User: The target is a bacterial Hpt domain-containing protein.

Target sequence: MLNQQTRRDPQPAISVQIDESLKDLIPGFLENRKKDVEKIRLALEQADFSVIQTLGHRMKGDGGGYGFDGIGEIGAALELAAARRDCESIHRQLAKLADYLDRIHITYVS

Starting minibinder sequence: SPARAAAAARNPRGRRLFRRLRRVKRAIREAARRDGGDPEVRKMLEGLRGLVPVVREEVEFYEFDTAERLLDAMEKKLS

This is the structural model for those sequences.
Amino acid sequence: MLNQQTRRDPQPAISVQIDESLKDLIPGFLENRKKDVEKIRLALEQADFSVIQTLGHRMKGDGGGYGFDGIGEIGAALELAAARRDCESIHRQLAKLADYLDRIHITYVS
Amino acid sequence: SPARAAAAARNPRGRRLFRRLRRVKRAIREAARRDGGDPEVRKMLEGLRGLVPVVREEVEFYEFDTAERLLDAMEKKLS
């Protein structure tokens, strides 16, 4: 019945419904969020919390506005952690962002 | 930020995009006043309201192409 050697543990997809009118903007938006993961990683290595705070702030607003509530929440947490210079929280949020971007499944709705 | 907004408004394209955004905000308010209780219209208007600050920030950061594409999409929904 089960083939444990080829078994995949189901990972919960993160379902996101996005307004159809934004469809053409979404690939660029998500690519920029993937670039933000690397920008934040580099900024953290350089202890540049100002960059992290700015990117977190923008992600908070952009994520929510586009309909990616998970990105908006991570952005808010990054902004706060950067203001506190809380490296451990920044690492956790960065991992959450990378995971979120890998797991979303978008449905475009009118 | 007031400082970023003032800087972007000194740029002619930034100023024009802020003007377009003000017109869209007005159109959203007018559509809300005429709303007869249709939940699809209310959901659309709430989505548009959520994009207003996104457009504002894109203009403030000189991302004019992105701001313009967002405004294009918003205006289409309102037409």
């Amino acid at each position: 019945m089960l083939n444990q050697q080829t078994r995949r543990d189901p990972q919960p997809a993160i379902s996101v419904q996005i307004d159809e009118s934004l469809k053409d903007l979404i690939p660029g938006f998500l690519e920029n969020r993937k670039k933000d993961v690397e920008k934040i990683r580099l900024a953290l290595e350089q202890a540049d919390f100002s960059v992290i705070q700015t990117l977190g702030h923008r992600m908070k607003g952009d994520g929510g506005g586009y309909g990616f509530d998970g990105i908006g929440e991570i952005g808010a947490a990054l902004e706060l952690a950067a203001a506190r210079r809380d490296c451990e929280s920044i690492h956790r949020q960065l991992a959450k962002l990378a995971d979120y971007l890998d797991r979303i499944h978008i449905t475009y709705v009118s | 930020s007031p400082a970023r907004a003032a800087a972007a408004a000194r740029n002619p394209r930034g100023r024009r995009l802020f003007r377009r955004l003000r017109r869209v905000k007005r159109a959203i308010r007018e559509a809300a006043r005429r709303d007869g209780g249709d939940p699809e219209v209310r959901k659309m208007l709430e989505g548009l309201r959520g994009l207003v600050p996104v457009v504002r920030e894109e203009v403030e950061f000189y991302e004019f192409d992105t701001a313009e594409r967002l405004l294009d999409a918003m205006e289409k929904k309102l037409s």

Model: Every structure and binding outcome here is a prediction from a modeled interface, rather than a measurement.

User: What happens in the first trial, binder leucine 70 to methionine?

Model: It is predicted to impair binding severely. Leu70, on the binder's fourth helix, rests against the target's Leu25 and Tyr66. With methionine, the complex cannot be modeled reliably. Both side chains are hydrophobic, so this patch may need leucine's compact, branched shape.

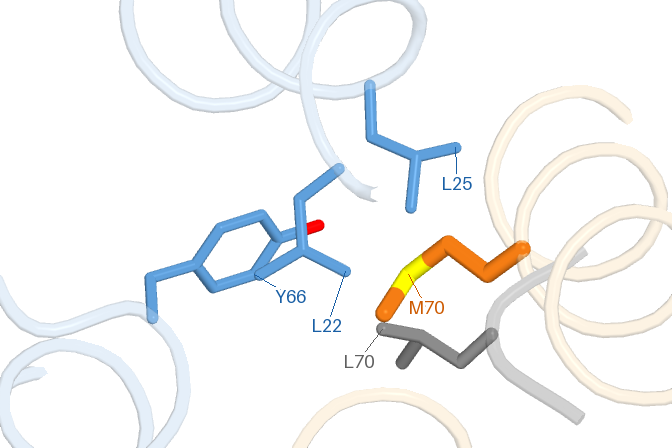
Leucine 70 to methionine near target Leu22, Leu25 and Tyr66, with the old side chain gray, the new one orange and target residues blue. Dashes in these pictures mark polar contacts in a single prediction; the text goes by what most predictions agree on, which may be fewer bonds.

User: What about arginine 69 to asparagine, on the same helix?

Model: That ranks far lower than the start. Binder Arg69 hydrogen-bonds to the backbone of target Asp24 and lies against target Leu25. Asparagine keeps the Leu25 contact but loses the hydrogen bond, probably for lack of reach. Binder Ala73 also comes away from target Ser21.

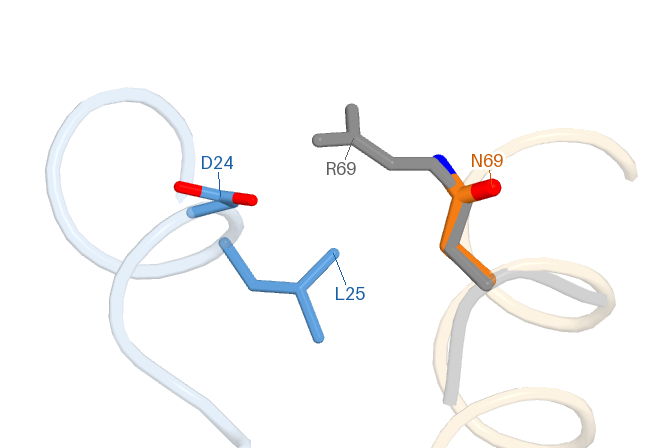
Arginine 69 to asparagine, with target Asp24 and Leu25.

User: And valine 54 to tyrosine?

Model: The calculation strongly disfavors it. Val54, on the binder's third helix, sits against target Asp62, and the tyrosine variant has no dependable binding position. A large ring may not fit where the small valine does.

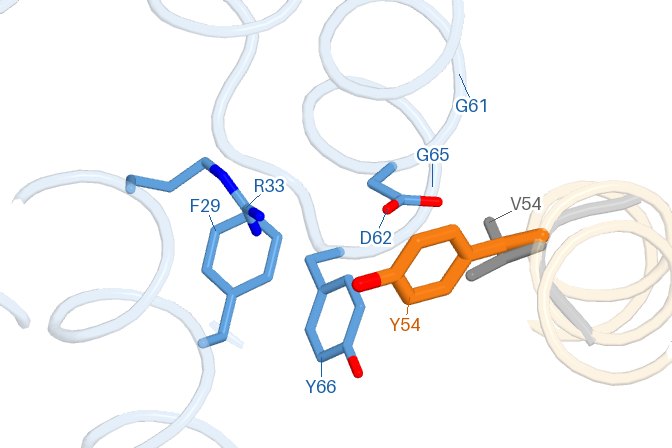
Valine 54 to tyrosine, overlaid on the earlier design's pose, with target Phe29, Arg33, Gly61, Asp62, Gly65 and Tyr66.

User: How does leucine 70 to phenylalanine fare?

Model: It comes out far behind the start in the prediction. As with methionine, no trustworthy arrangement emerges, suggesting again that hydrophobicity alone is not enough beside target Leu25 and Tyr66.

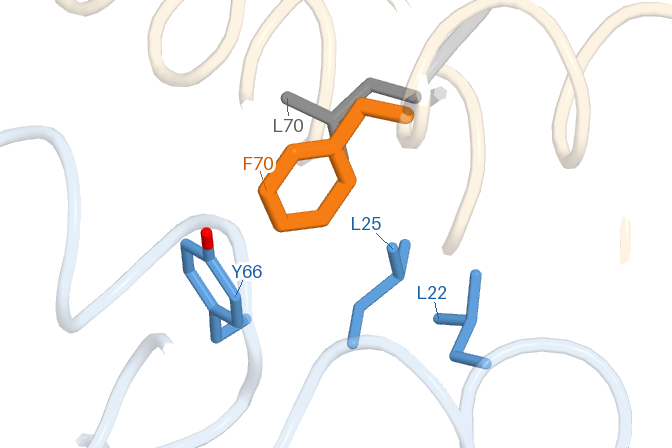
Leucine 70 to phenylalanine, with target Leu22, Leu25 and Tyr66.

User: What does phenylalanine 61 to tryptophan do?

Model: Predicted binding is essentially unchanged. Phe61, on the binder's third helix, lies against target Arg58. Tryptophan keeps that contact and also reaches target Thr54, while binder Glu57 is no longer close to the similarly charged target Asp62. There seems to be room for a larger ring but no clear benefit, so the starting design remains the current lead.

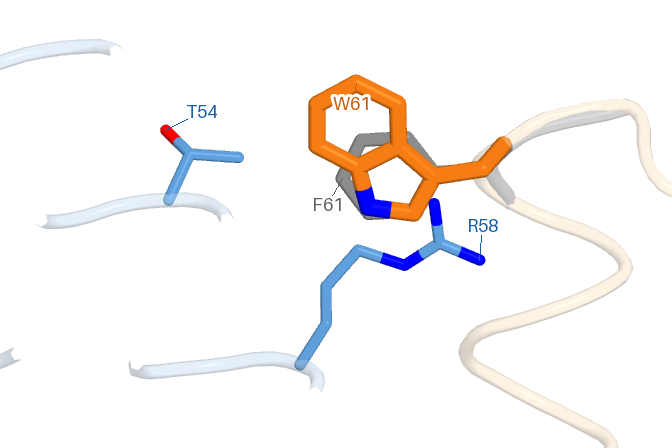
Phenylalanine 61 to tryptophan, with target Thr54 and Arg58.

User: What about glycine 50 to lysine?

Model: This replacement is predicted to improve binding, and the variant becomes the current lead. On the binder's third helix, Gly50 only grazes target Gly65, and lysine just brushes target Gly64 and Gly65. Such faint contacts do not explain the gain. Lysine generally suits a helix better than glycine, which might contribute.

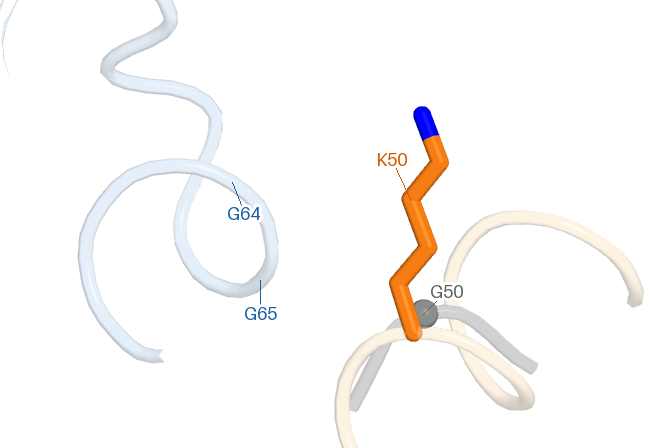
Glycine 50 to lysine, with target Gly64 and Gly65.

User: Suppose glutamate 57 to glycine is combined with leucine 70 to histidine.

Model: The pair ranks far below the current lead, and its placement on the target is uncertain. In the lead, binder Glu57 on the third helix forms a salt bridge with target Arg58, which glycine cannot make. Histidine puts a polar ring where leucine meets target Leu25 and Tyr66. Either replacement could be responsible.

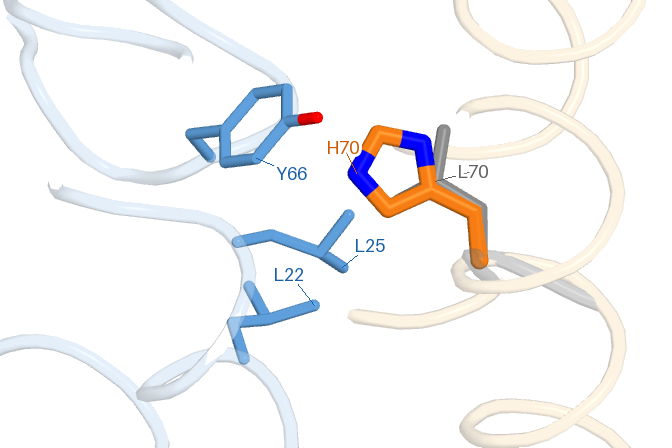
Leucine 70 to histidine, overlaid on the earlier design's pose, with target Leu22, Leu25 and Tyr66.

User: And lysine 50 to serine with leucine 70 to phenylalanine?

Model: Predicted binding is greatly reduced, with no reliable model of the complex. Serine removes the lysine beside target Gly64 and Gly65, but Phe70 already causes a large drop by itself in the starting design, so this says little about serine.

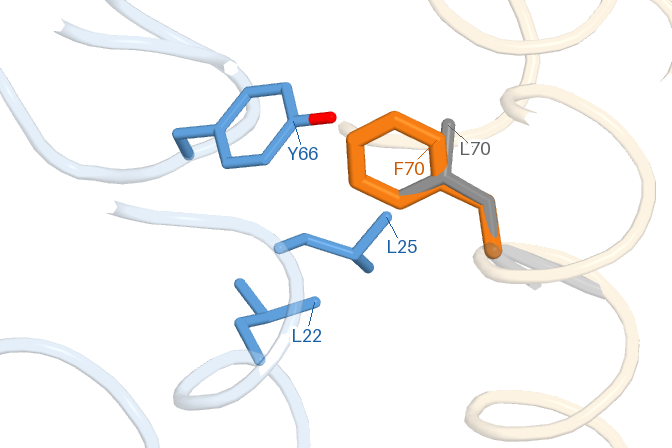
Leucine 70 to phenylalanine, overlaid on the earlier design's pose, with target Leu22, Leu25 and Tyr66.

User: How about lysine 50 to glutamine alone?

Model: The calculation disfavors it, so Lys50 stays. Glutamine skims target Gly64 and Gly65 as lysine does, and Gly61 too, so the contacts give no clear reason. Since glutamine also suits a helix, lysine's charge or length may matter.

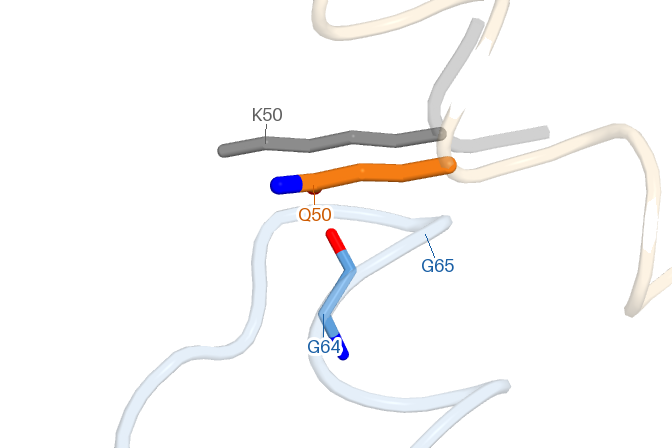
Lysine 50 to glutamine, with target Gly64 and Gly65.

User: What comes of alanine 31 to arginine together with glutamate 58 to tyrosine?

Model: They come out ahead in the prediction, and both enter the current lead. Binder position 31, on the second helix, makes no lasting target contact with either residue. Binder Glu58, on the third helix, forms a salt bridge with target Arg58 but sits near the negative target Asp62. Tyrosine trades that mixed setting for a hydrogen bond and packing with target Tyr66.

Nearby, binder Leu51 gains contact with target Tyr66, and binder Phe61 with target Thr54. Binder Glu57 hydrogen-bonds to target His57 and leaves the vicinity of Asp62. Tyr58 is the likelier contributor, though the trial does not separate the two replacements.

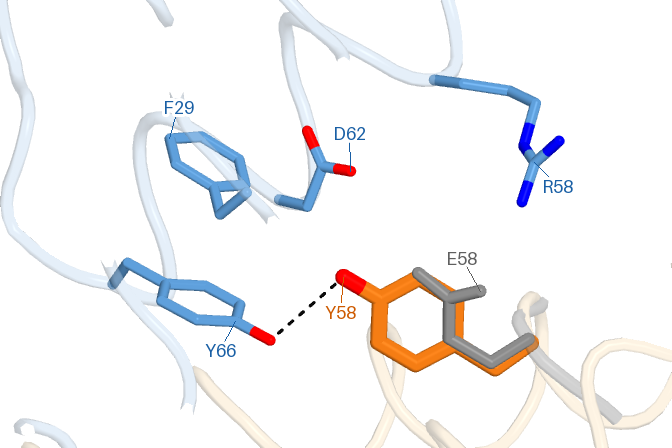
Glutamate 58 to tyrosine, with target Phe29, Arg58, Asp62 and Tyr66.

User: What about leucine 51 to isoleucine plus leucine 70 to alanine?

Model: Together they are predicted to impair binding heavily. In the current lead, Leu51 on the binder's third helix nestles against target Gly65 and Tyr66, while binder Leu70 only lightly meets target Leu22, Leu25 and Tyr66. The variant has no convincing bound arrangement. Isoleucine branches closer to the backbone and alanine is much smaller, so either could disturb this hydrophobic cluster.

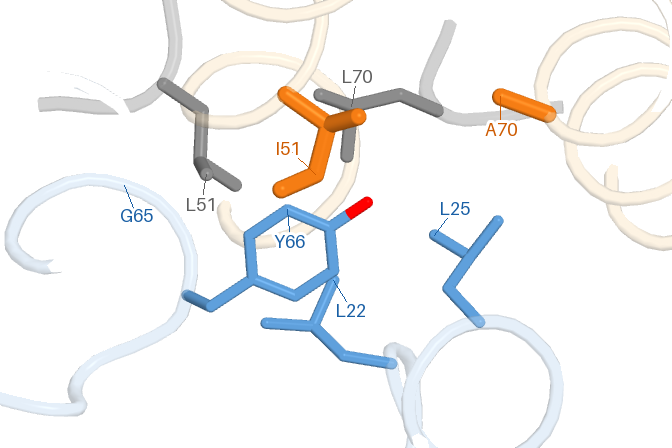
Leucine 51 to isoleucine and leucine 70 to alanine, with target Leu22, Leu25, Gly65 and Tyr66.

User: And glutamate 57 to arginine with glutamate 63 to glutamine?

Model: This variant ranks lower than the current lead. Binder Arg57 gives up the hydrogen bond to target His57 and forms a salt bridge with target Asp62, but presses against the positive target Arg58. In a binder loop, Glu63 has a salt bridge with that same arginine, whereas glutamine makes no stable contact. The binder also loses Leu51's contact with target Tyr66 and Phe61's with target Thr54. Removing two acids near Arg58 plausibly hurts, but their shares are unknown.

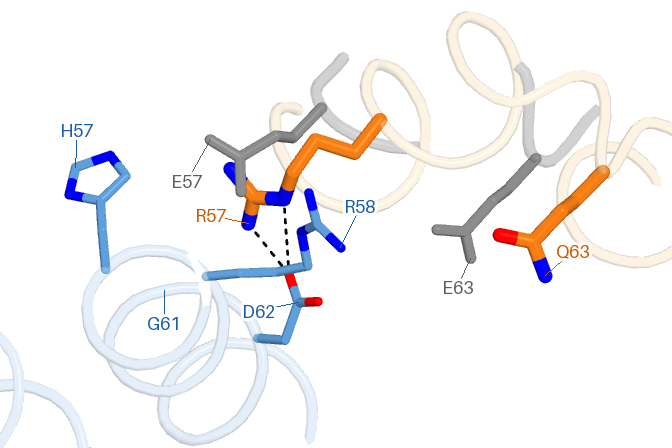
Glutamate 57 to arginine and glutamate 63 to glutamine, with target His57, Arg58, Gly61 and Asp62.

User: What does glutamate 57 to tryptophan give?

Model: Predicted binding is sharply reduced. Tryptophan lies against target His57 and Arg58, but the hydrogen bond to His57 disappears, as does binder Leu51's contact with target Tyr66. A bulky, uncharged ring seems a poor substitute for an acid beside these polar residues.

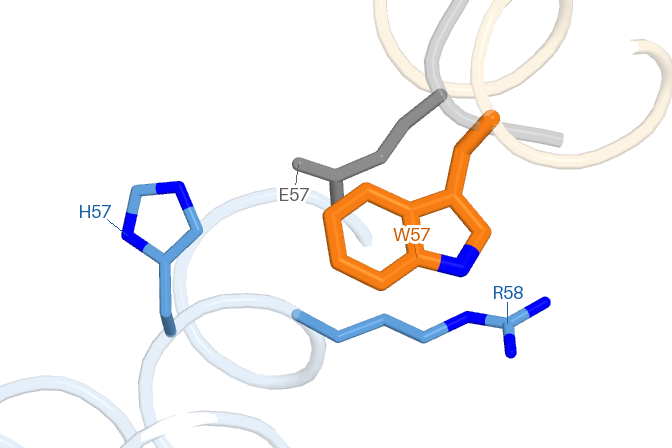
Glutamate 57 to tryptophan, with target His57 and Arg58.

User: How does phenylalanine 61 to methionine compare?

Model: It falls far behind in the prediction. In the current lead, binder Phe61 touches target Thr54 and Arg58, and methionine retains only Arg58. A flexible chain may support the arginine less well than a flat ring, which would fit the tolerance for tryptophan.

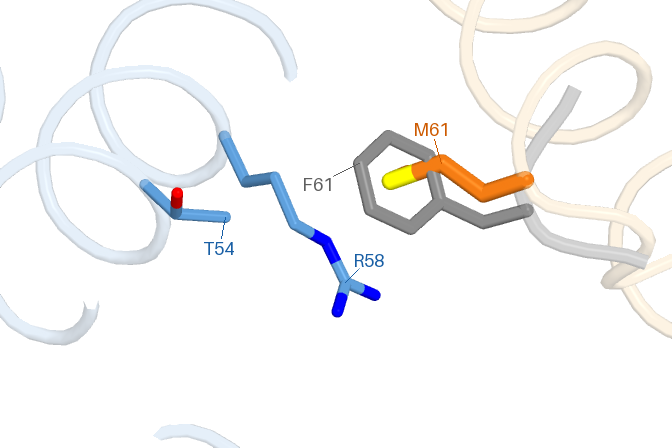
Phenylalanine 61 to methionine, with target Thr54 and Arg58.

User: What about glutamate 57 to aspartate?

Model: The calculation favors it, and Asp57 joins the current lead. The shorter acid exchanges the hydrogen bond to target His57 for packing and a salt bridge with target Arg58. It also sits near the negative target Asp62, but the pairing with arginine appears to outweigh that repulsion.

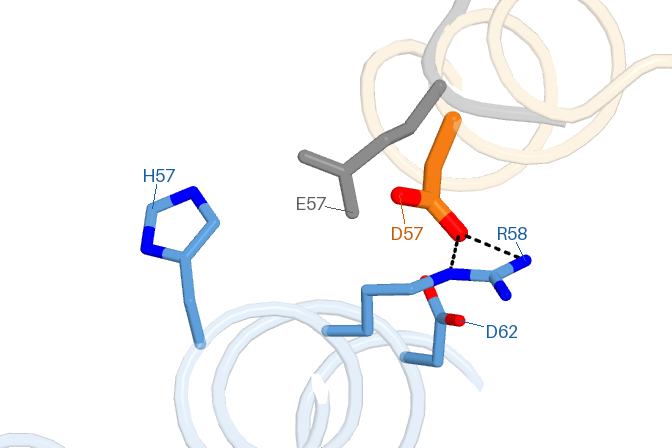
Glutamate 57 to aspartate, with target His57, Arg58 and Asp62.

User: And valine 54 to leucine?

Model: Leucine ranks lower. Binder Val54 now contacts target Asp62 and Tyr66. Leucine keeps both and adds target Gly65, but binder Leu51 loses its hold on Gly65 and Tyr66. The larger side chain seems to crowd out its neighbor, consistent with tyrosine's poor showing here.

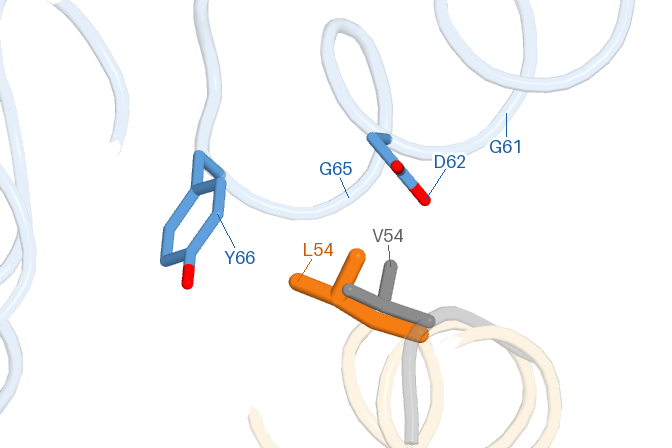
Valine 54 to leucine, with target Gly61, Asp62, Gly65 and Tyr66.

User: What happens with leucine 51 to alanine?

Model: It is predicted to impair binding greatly. In the current lead, binder Leu51 spans target Leu22, Gly65 and Tyr66, and with alanine the binder cannot be placed with confidence. Glycine's lack of a side chain leaves space on the target that leucine can fill and a lone methyl group probably cannot.

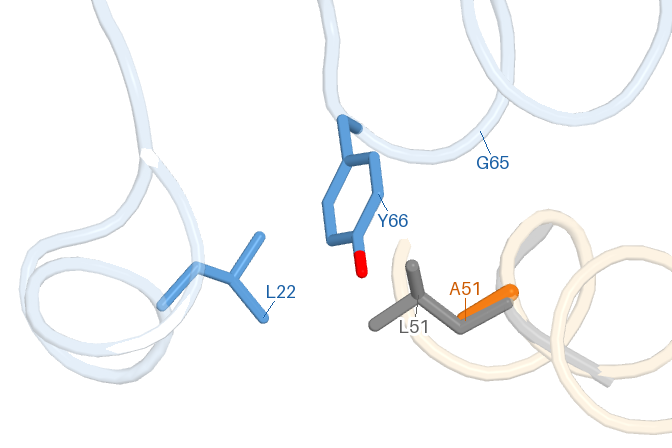
Leucine 51 to alanine, overlaid on the earlier design's pose, with target Leu22, Gly65 and Tyr66.

User: How about phenylalanine 61 to histidine?

Model: Predicted binding is about the same, and the lead keeps Phe61. Histidine stays against target Arg58 but loses target Thr54. Methionine loses that contact too and fares much worse, so a flat ring against the arginine seems more important than reaching Thr54.

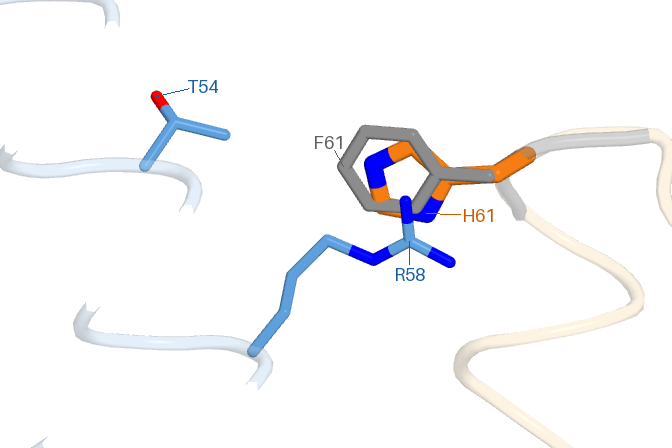
Phenylalanine 61 to histidine, with target Thr54 and Arg58.

User: And phenylalanine 61 to aspartate?

Model: It comes out behind in the prediction. Aspartate replaces the ring's packing against target Thr54 and Arg58 with a salt bridge to Arg58. Binder Ala73 gains contact with target Ser21, while binder Leu51 loses target Tyr66. With binder Asp57 and Glu63 already paired with that arginine, another acid may offer less than a ring.

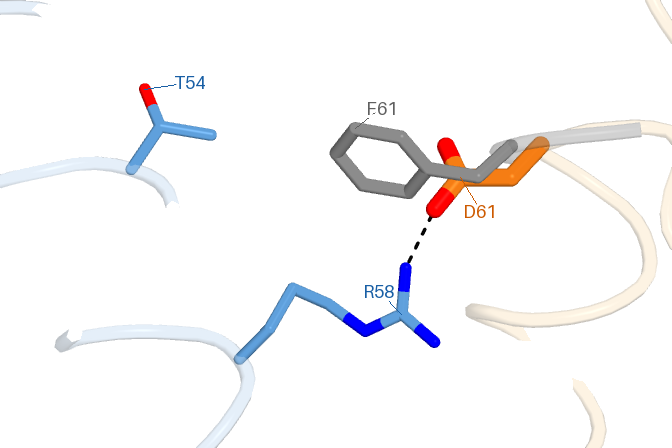
Phenylalanine 61 to aspartate, with target Thr54 and Arg58.

User: Which design is best overall, and what does this target want?

Model: The best carries alanine 31 to arginine, glycine 50 to lysine, glutamate 57 to aspartate and glutamate 58 to tyrosine. It ranks far higher than the start, with a confidently predicted interface.

Final sequence: SPARAAAAARNPRGRRLFRRLRRVKRAIRERARRDGGDPEVRKMLEGLRKLVPVVRDYVEFYEFDTAERLLDAMEKKLS

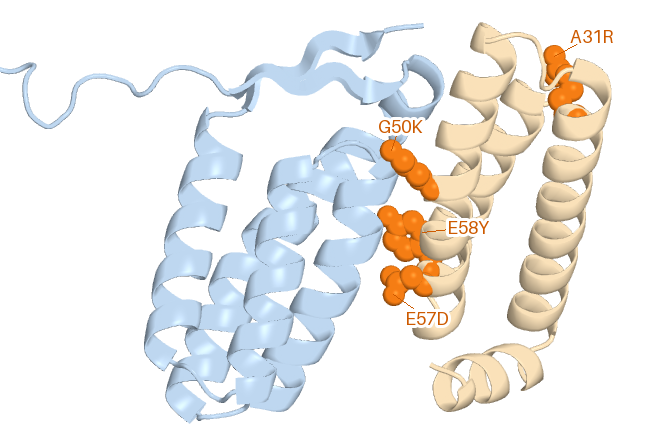
The whole final complex, with the target pale blue, the binder pale orange and the side chains that differ from the start as orange spheres.

The predictions favor a closely fitted hydrophobic cluster over target Leu22, Leu25, Gly65 and Tyr66, made from leucines at binder positions 51 and 70 and a small valine at 54. Binder Tyr58 adds packing and a hydrogen bond to Tyr66, though its gain is shared with Arg31, which makes no steady contact.

Around target Arg58, they favor a short acid at binder position 57 and an aromatic ring at 61, with binder Glu63 supplying another salt bridge. Binder Arg69 provides the reach to the backbone of target Asp24, and lysine is preferred at binder position 50 for unclear reasons. Binder Lys77 pairs with target Asp19 and touches Ser21, but no trial tests it.

In the binder, the predictions argue against shrinking Leu51 or Arg69, enlarging Val54, putting tryptophan at 57, or giving up the ring at 61. Every variant that replaces Leu70 ranks far lower, even with another hydrophobic side chain.